The target was a response regulator transcription factor from Tenacibaculum, possibly a single domain of it.

Target sequence: MNDSIEAPIKVEEIVFRKENEERYKSLTCKEKEVFELVIKGNSTKQISEMLFIASNTVSTHRKRIKEKLELFSSSDWFKYAIAFEIPVF

Starting antibody Fv, with VH and VL each numbered sequentially: VH: EVQLQQSGAELVRAGSSVKMSCKASGYTFTFNTINWVKQRPGQGLEWIGYIFEAFDYTKYNEKFKGKTTLTVDKSSSTAYMQLRSLTSEDSAVYFCARVSLFSPDGYEVYWGQGTTLTVSS VL: DIQMTQTTSSLSASLGDRVTISCRASQDISKYLNWYQQKPDGTVSLLIYYASRLQSGVPSRFSGSGSGTDYSLTISNLEQEDIATYFCQQEKSNRLTFGGGTKLEIK

Folding the sequences together gives this model.
């Protein structure tokens, strides 16, 4: 078994977490809830129904999350999910 | 329609290794996780870990870290699970389950049909 | 680990009955709970996600409810095809866990 693969991955996660912890902490409770549901693969419509809020409100939360966490691509979302141990299943 | 086709049943001697596959078809979305689940005869389900297909990232249940290796071949849309140092405790049905992320249809989970592993001494 | 408990391991009911299967988590899972059906031939499929959301294509006679630590799956108007084992599963934590399963048989 190649042990070198595991070590580099853990270092990268730790560094990303430390560099972005304050950004992540800046999310409101509702924004974190929306973030987690997006990471799990839910659409804006599904999230609207799950949280009993308007689709426009979900879209606003998604926009604020993108701004606060500086998310420019789909992969940026998963960097946070991995580093902050949010389930992606 | 999404389909996960798992490799056929295996009969393997204790102490050896086995590598089973889970091939996905019928979808166009590339962001997903492939989860692996163990079911011993007459028992419940136990999560082994996942591999994030788009990234070279794996997450393991701590119980399985020394037992298993998860890999993916993106060109064939096939995920693999290797089990090593086999014992009778490893005799089980092993499922793969795909979770689609950022799908136009939203949250979806699809399961393979399972691969039966029998470990003989 | 978050332990998931299904106290009823098997259950018998008649066609047309309404049955309820319970699932309890060892700590709050905030509705991050799925229900799966495993048919006698071993095939597994998702029925319910987020405690109460029906997966596409699942008959409306299936429903889920609950919050916090206590959850349930209800099958109304039981049909022959509902013979299966039902598992709850939490996805609140990164270490997924399943309930022990409830095997449903029809008299």
């Amino acid at each position: 078994m190649n042990d070198s693969i595991e070590a580099p991955i853990k270092v990268e996660e730790i560094v990303f977490r430390k560099e972005n912890e304050e950004r992540y902490k800046s999310l409101t409770c509702k924004e974190k809830e929306v973030f987690e549901l997006v990471i799990k693969g839910n659409s804006t419509k599904q999230i609207s129904e799950m949280l009993f809020i308007a689709s426009n409100t979900v879209s606003t939360h998604r926009k604020r999350i993108k701004e606060k966490l500086e998310l420019f691509s789909s992969s940026d979302w998963f960097k946070y999910a991995i580093a902050f141990e949010i389930p992606v299943f | 329609e999404v389909q996960l086709q798992q490799s056929g049943a295996e009969l393997v001697r204790a102490g050896s290794s086995v590598k089973m596959s889970c091939k996905a078809s019928g979808y166009t979305f590339t962001f997903n996780t492939i989860n692996w689940v163990k079911q011993r005869p007459g028992q419940g389900l136990e999560w082994i870990g996942y591999i994030f297909e788009a990234f070279d990232y794996t997450k393991y249940n701590e119980k399985f870290k020394g037992k298993t290796t998860l890999t993916v071949d993106k060109s064939s849309s096939t995920a693999y699970m290797q089990l090593r140092s086999l014992t009778s405790e490893d005799s089980a049905v092993y499922f793969c389950a795909r979770v689609s992320l950022f799908s136009p249809d939203g949250y979806e989970v699809y399961w393979g049909q399972g691969t039966t592993l029998t470990v003989s001494s | 680990d978050i332990q998931m408990t299904q106290t009823t391991s098997s259950l018998s009911a008649s066609l047309g009955d309404r049955v309820t299967i319970s699932c309890r988590a060892s700590q709050d899972i905030s509705k991050y709970l799925n229900w799966y059906q495993q048919k006698p031939d071993g095939t597994v499929s998702l029925l319910i996600y987020y405690a109460s959301r029906l997966q596409s294509g699942v008959p409306s006679r299936f429903s889920g409810s609950g919050s916090g630590t206590d959850y349930s799956l209800t099958i109304s108007n039981l049909e022959q095809e509902d013979i299966a084992t039902y598992f709850c599963q939490q996805e609140k934590s990164n270490r997924l866990t399943f309930g022990g399963g409830t095997k449903l048989e029809i008299k």

All structures and binding outcomes here were computed, and none was tested by experiment.

The first design combined VH T33A, VH Y107N and VL Y32R, which together appeared to have no effect on predicted binding. VH N107 gave up the tyrosine's packing against target K40 and N42 and its hydrogen bonds to G41 and Q46, while VH A33 still reached target V88. VL R32 traded a hydrogen bond and nearby packing for a salt bridge with target E36. Gains and losses may have cancelled, and the starting antibody remained the baseline.

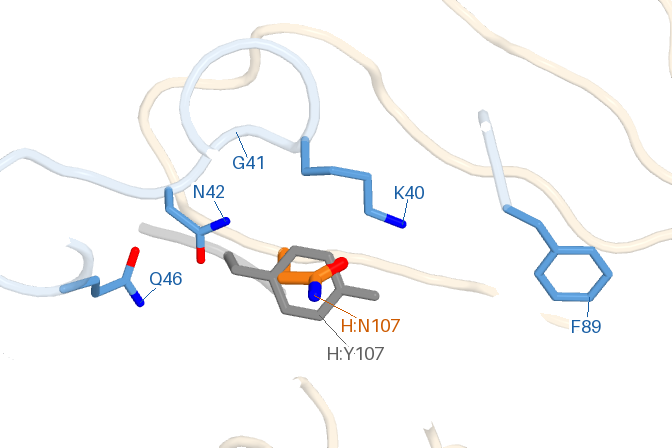
VH Y107N near target K40, G41, N42 and Q46, with the old side chain gray, the new one orange and target residues blue. Each close-up shows one of several predicted models, with close polar atoms joined by dashes; a bond that most other predictions lack is treated as absent in the text.

VH S100L, in CDR-H3, was predicted to benefit binding and became the baseline. The serine had only grazed target G41, and the leucine made no lasting contact, so the effect was probably indirect, perhaps through the loop's shape. Elsewhere, VH F31 reached target S75, VH F55 reached target I82, and VL E91 formed a salt bridge with target K40.

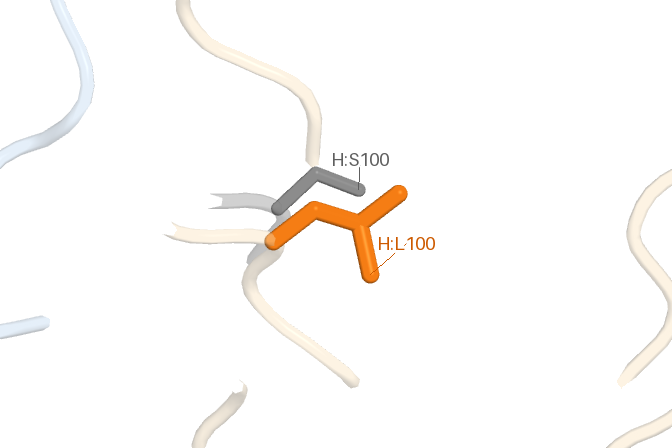
VH S100L, with no target residue near enough to be drawn.

For VH Y50V, VH L101M and VL R53Y together, the modelled consequence was a loss in binding, and the baseline stood. VH V50 touched target F89 instead of V88. VH M101 kept target F78 but lost the leucine's contacts with K40 and V88. VL Y53 replaced a salt bridge to target E49 with packing and a hydrogen bond to the M50 backbone. Poorer coverage of target V88 may have contributed, but no substitution was isolated.

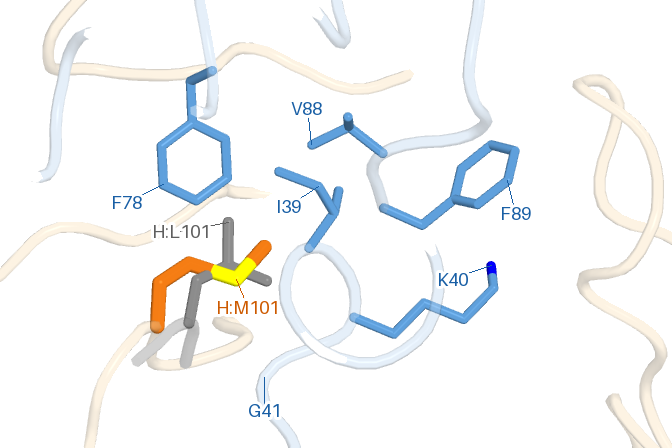
VH L101M among target K40, F78, V88 and F89.

With VH V99T, F102L and S103I, predicted binding was diminished, so the design was set aside. VH T99 still touched target F89. VH F102 had rested against target V38, S74, W77 and F78, whereas the leucine found no stable partner and VH I103 met F78 instead. The antibody also shifted on the target and lost the VL Y32 hydrogen bond to target E36, so the cost could not be assigned to one side chain.

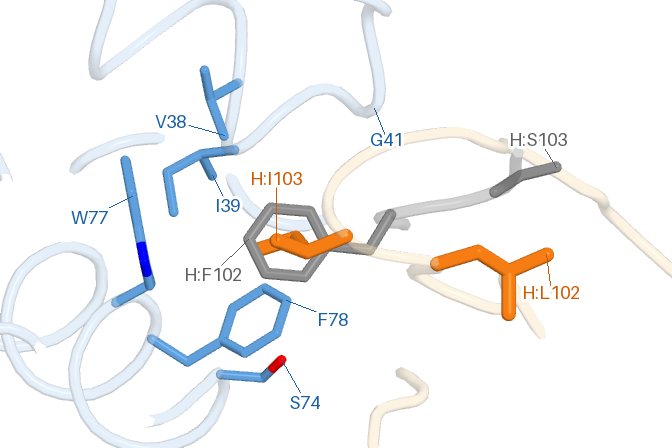
VH F102L and S103I near target V38, S74, W77 and F78.

The affinity of the VH Y50W, F52S and F55M variant was estimated to be far lower than that of the baseline. VH W50 preserved the contact with target V88. However, VH S52 lost target V88 and scarcely reached F78, and VH M55 kept target F78 without S75 or I82. Removing both CDR-H2 phenyl rings probably left this largely hydrophobic patch poorly covered.

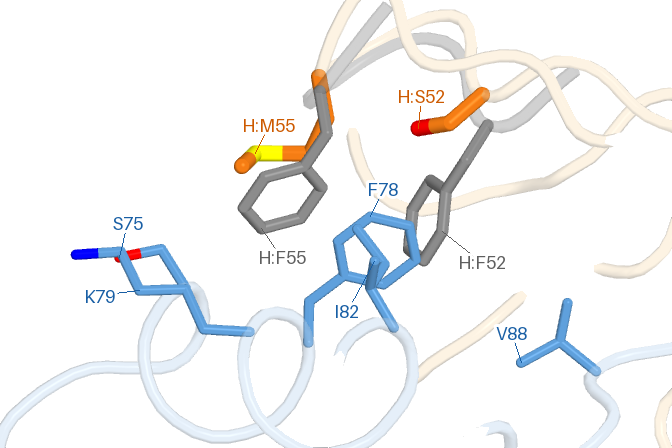
VH F55M and F52S facing target S75, F78, I82 and V88.

VH Y57R, VH Y107M and VL Y49W together appeared to impair modelled binding and were not kept. VH R57 still touched target I82, and VH M107 exchanged packing against target K40 for a backbone hydrogen bond with G41. VL W49 lay against target N42, Q46 and M50 but lacked the tyrosine's hydrogen bond to Q46. That loss, or a charge beside hydrophobic target I82, could have mattered.

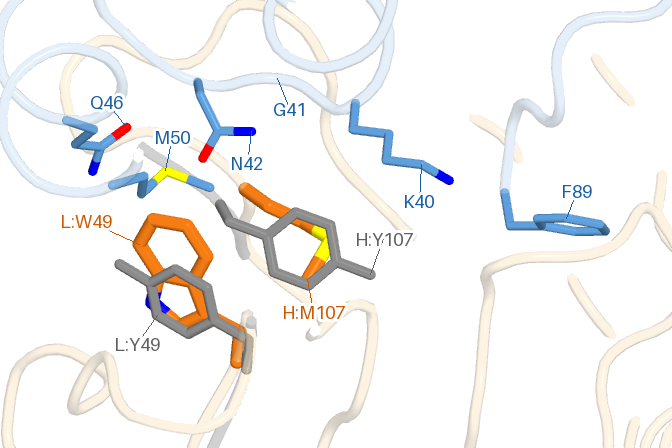
VH Y107M and VL Y49W near target K40, G41, Q46 and M50.

VH F102G was predicted to be neutral relative to the baseline, which stayed in place. Glycine abandoned the ring's contacts with target V38, S74, W77 and F78. Meanwhile, VH T33 gained a hydrogen bond to the target V88 backbone and VH K59 a salt bridge with target E85, possibly compensating. Despite its extensive packing, the ring seemed dispensable, so its removal alone was unlikely to explain the earlier result with VH F102L.

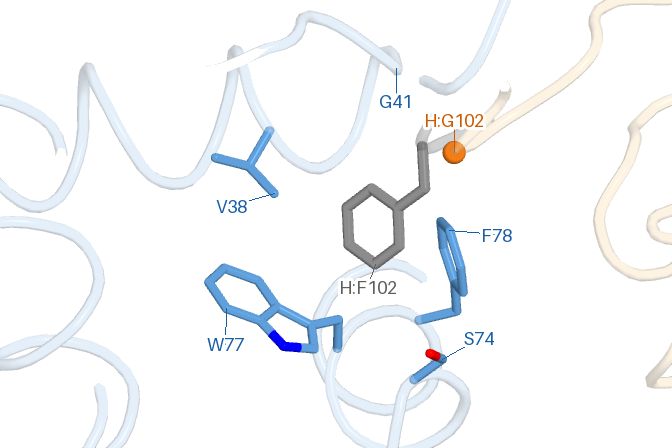
VH F102G near target V38, G41, S74, W77 and F78.

For VL E91S, in CDR-L3, the computed consequence was a gain in binding, and it joined the baseline. The glutamate's salt bridge with target K40 disappeared, but serine hydrogen-bonded to both K40 and the target F89 backbone. VH Y107 also gained contacts with target N42, Q46 and F89. A small hydroxyl may have suited this spot because it could form hydrogen bonds without the cost of burying a charge.

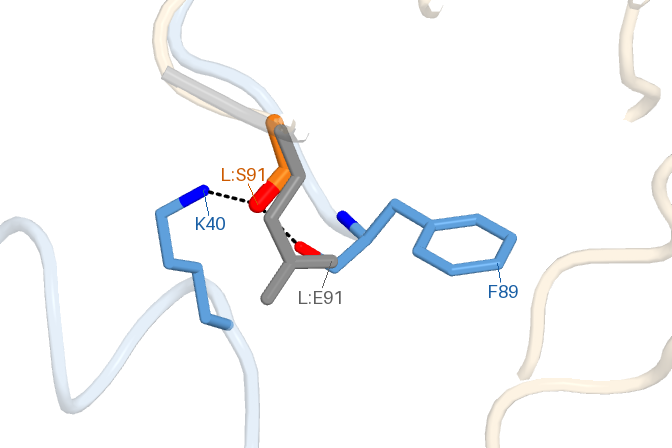
VL E91S beside target K40 and F89.

In the presence of VH P104G, predicted binding appeared unaffected, and the baseline was retained. Proline, which has no backbone NH, had made no sustained contact, whereas glycine formed a backbone hydrogen bond with target G41. VH F102 and S103 gained hydrogen bonds too, but VH Y107 lost its bonds to target G41 and Q46. The loop seemed simply to have redistributed its contacts.

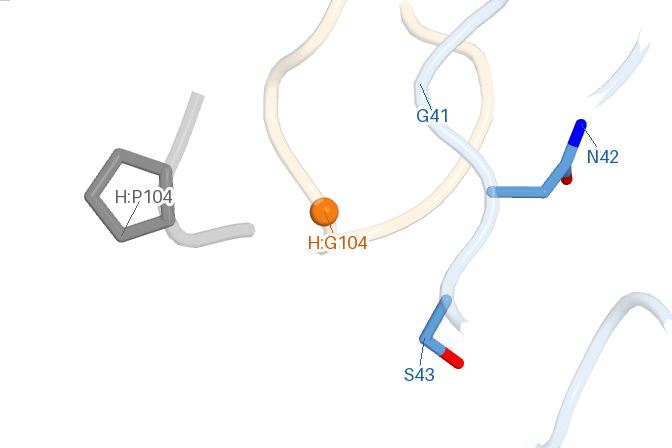
VH P104G near target G41, N42 and S43, with the old binder superimposed on the new pose.

The VH E53P variant's affinity was estimated to be lower than the baseline's, and it was dropped. Neither side chain engaged the target, but the neighbours suffered: VH F52 lost target I82, VH A54 its backbone hydrogen bond with target I9, and VH F55 its contact with target V11. Proline's restricted backbone may have distorted CDR-H2.

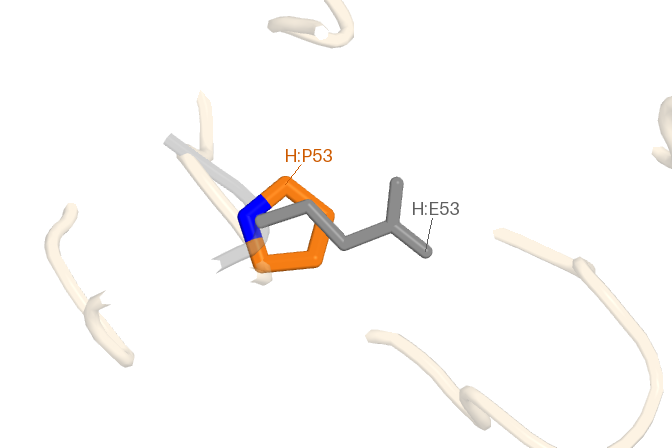
VH E53P, with no target residue within drawing range.

VH F31Y, VL Y50F and VL N94Y together appeared to leave predicted binding unchanged and were not carried forward. VH Y31 kept target S74 and F78 but not S75, VL F50 retained target L37 and M50, and VL Y94 added target E85 to the existing P87 contact. Both aromatic swaps preserved the ring, which probably mattered more than the hydroxyl.

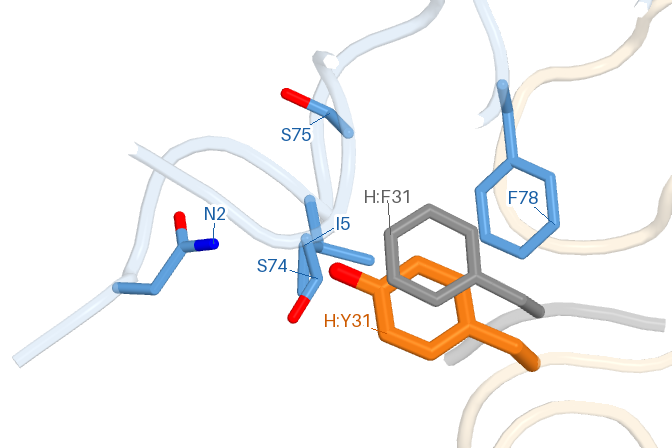
VH F31Y near target S74, S75 and F78.

VH L101D was predicted to be highly detrimental relative to the baseline. Aspartate still touched target F78, but it placed a carboxylate, which is costly to strip of water, where leucine had offered a nonpolar surface. That mismatch was a plausible cause. VH A54 and F55 also lost their hold on target I9 and V11.

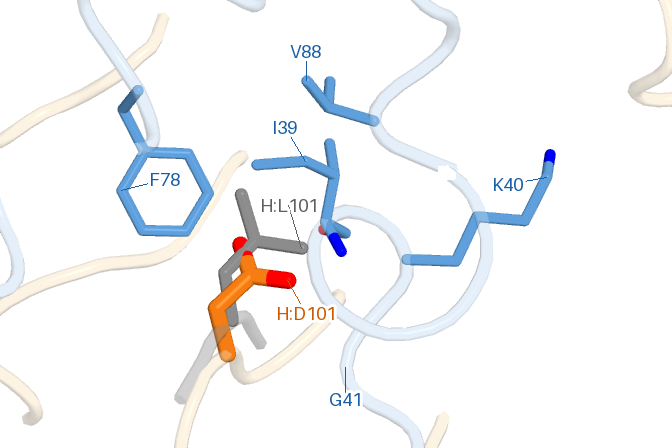
VH L101D among target K40, G41, F78 and V88.

For VH Y57H, the modelled consequence was a loss in binding, leaving the baseline as it was. Tyrosine had lain against target E13 and I82, and histidine kept I82 while hydrogen-bonding to E13. The local contacts therefore explained little. The smaller ring may have supported CDR-H2 less well, since the loop's contacts with target I9 and V11 again vanished.

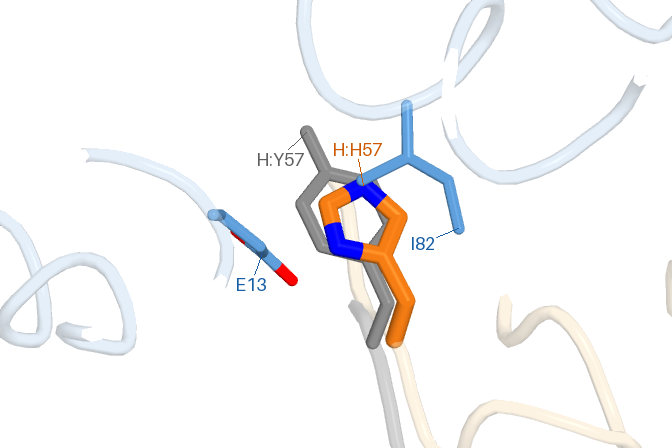
VH Y57H beside target E13 and I82, with the old binder superimposed on the new pose.

With VH F31V, in CDR-H1, computed binding appeared diminished, and the substitution was discarded. Phenylalanine had spanned target S74, S75 and F78, while valine hardly reached F78, and CDR-H2 also lost target I9 and V11. Because tyrosine had been tolerated here, the position seemed to need the reach of an aromatic ring.

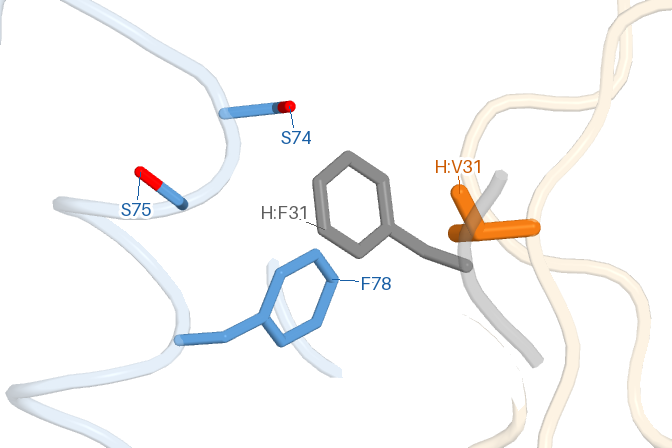
VH F31V facing target S74, S75 and F78.

The affinity of the VH P104G, VL R53T and VL R95P variant was estimated to be higher than the baseline's, and all three were kept. VH G104 again formed a backbone hydrogen bond with target G41. VL T53 retained target M50 but gave up the E49 salt bridge, and VL position 95 made no stable contact before or after. Framework residues VH V37 and W47 gained contact with target F89. VH P104G alone had been neutral, so the gain probably required one or both VL substitutions.

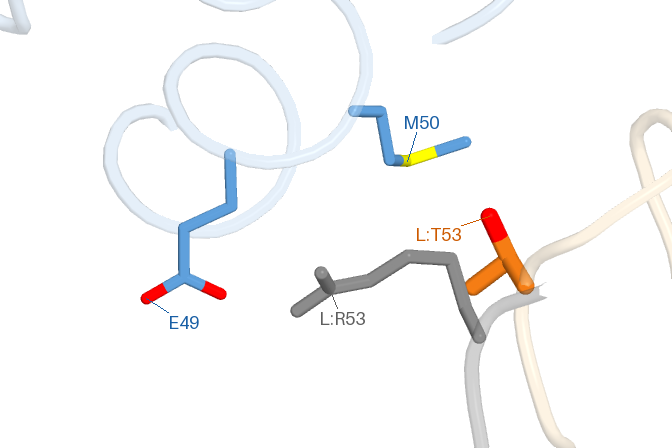
VL R53T beside target E49 and M50.

This design was the best overall and was predicted, with a confidently modelled interface, to bind far better than the starting antibody. It carried VH S100L and P104G, and VL R53T, E91S and R95P.

Final sequence: VH: EVQLQQSGAELVRAGSSVKMSCKASGYTFTFNTINWVKQRPGQGLEWIGYIFEAFDYTKYNEKFKGKTTLTVDKSSSTAYMQLRSLTSEDSAVYFCARVLLFSGDGYEVYWGQGTTLTVSS VL: DIQMTQTTSSLSASLGDRVTISCRASQDISKYLNWYQQKPDGTVSLLIYYASTLQSGVPSRFSGSGSGTDYSLTISNLEQEDIATYFCQQSKSNPLTFGGGTKLEIK

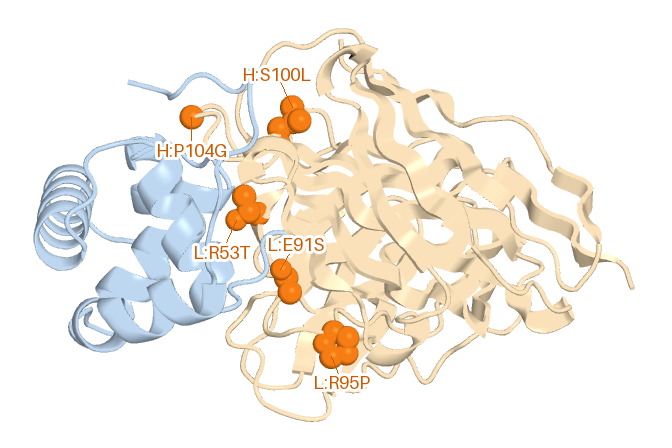
The final complex, with the target pale blue, the binder pale orange and side chains differing from the start as orange spheres.

Overall, the predictions favored hydrophobic cover for target F78 and its neighbours: an aromatic ring at VH 31, leucine at VH 101, tyrosine at VH 57 and, judging from a combined design, phenylalanines at VH 52 and 55. Target F89 sat between the chains, against VH V37, W47 and V99 and VL L96, while VL Y49 and Y50 covered target M50. Polar contacts came from a small hydroxyl at VL 91, reaching target K40 and the F89 backbone, and from the CDR-H3 backbone at target G41. Leucine was preferred to serine at VH 100 despite making no lasting contact.

The predictions disfavored aspartate at VH 101, proline at VH 53 and smaller replacements for VH F31 or Y57, all of which coincided with CDR-H2 losing target I9 and V11. They did not require the VH F102 ring or the salt bridges to target K40 and E49.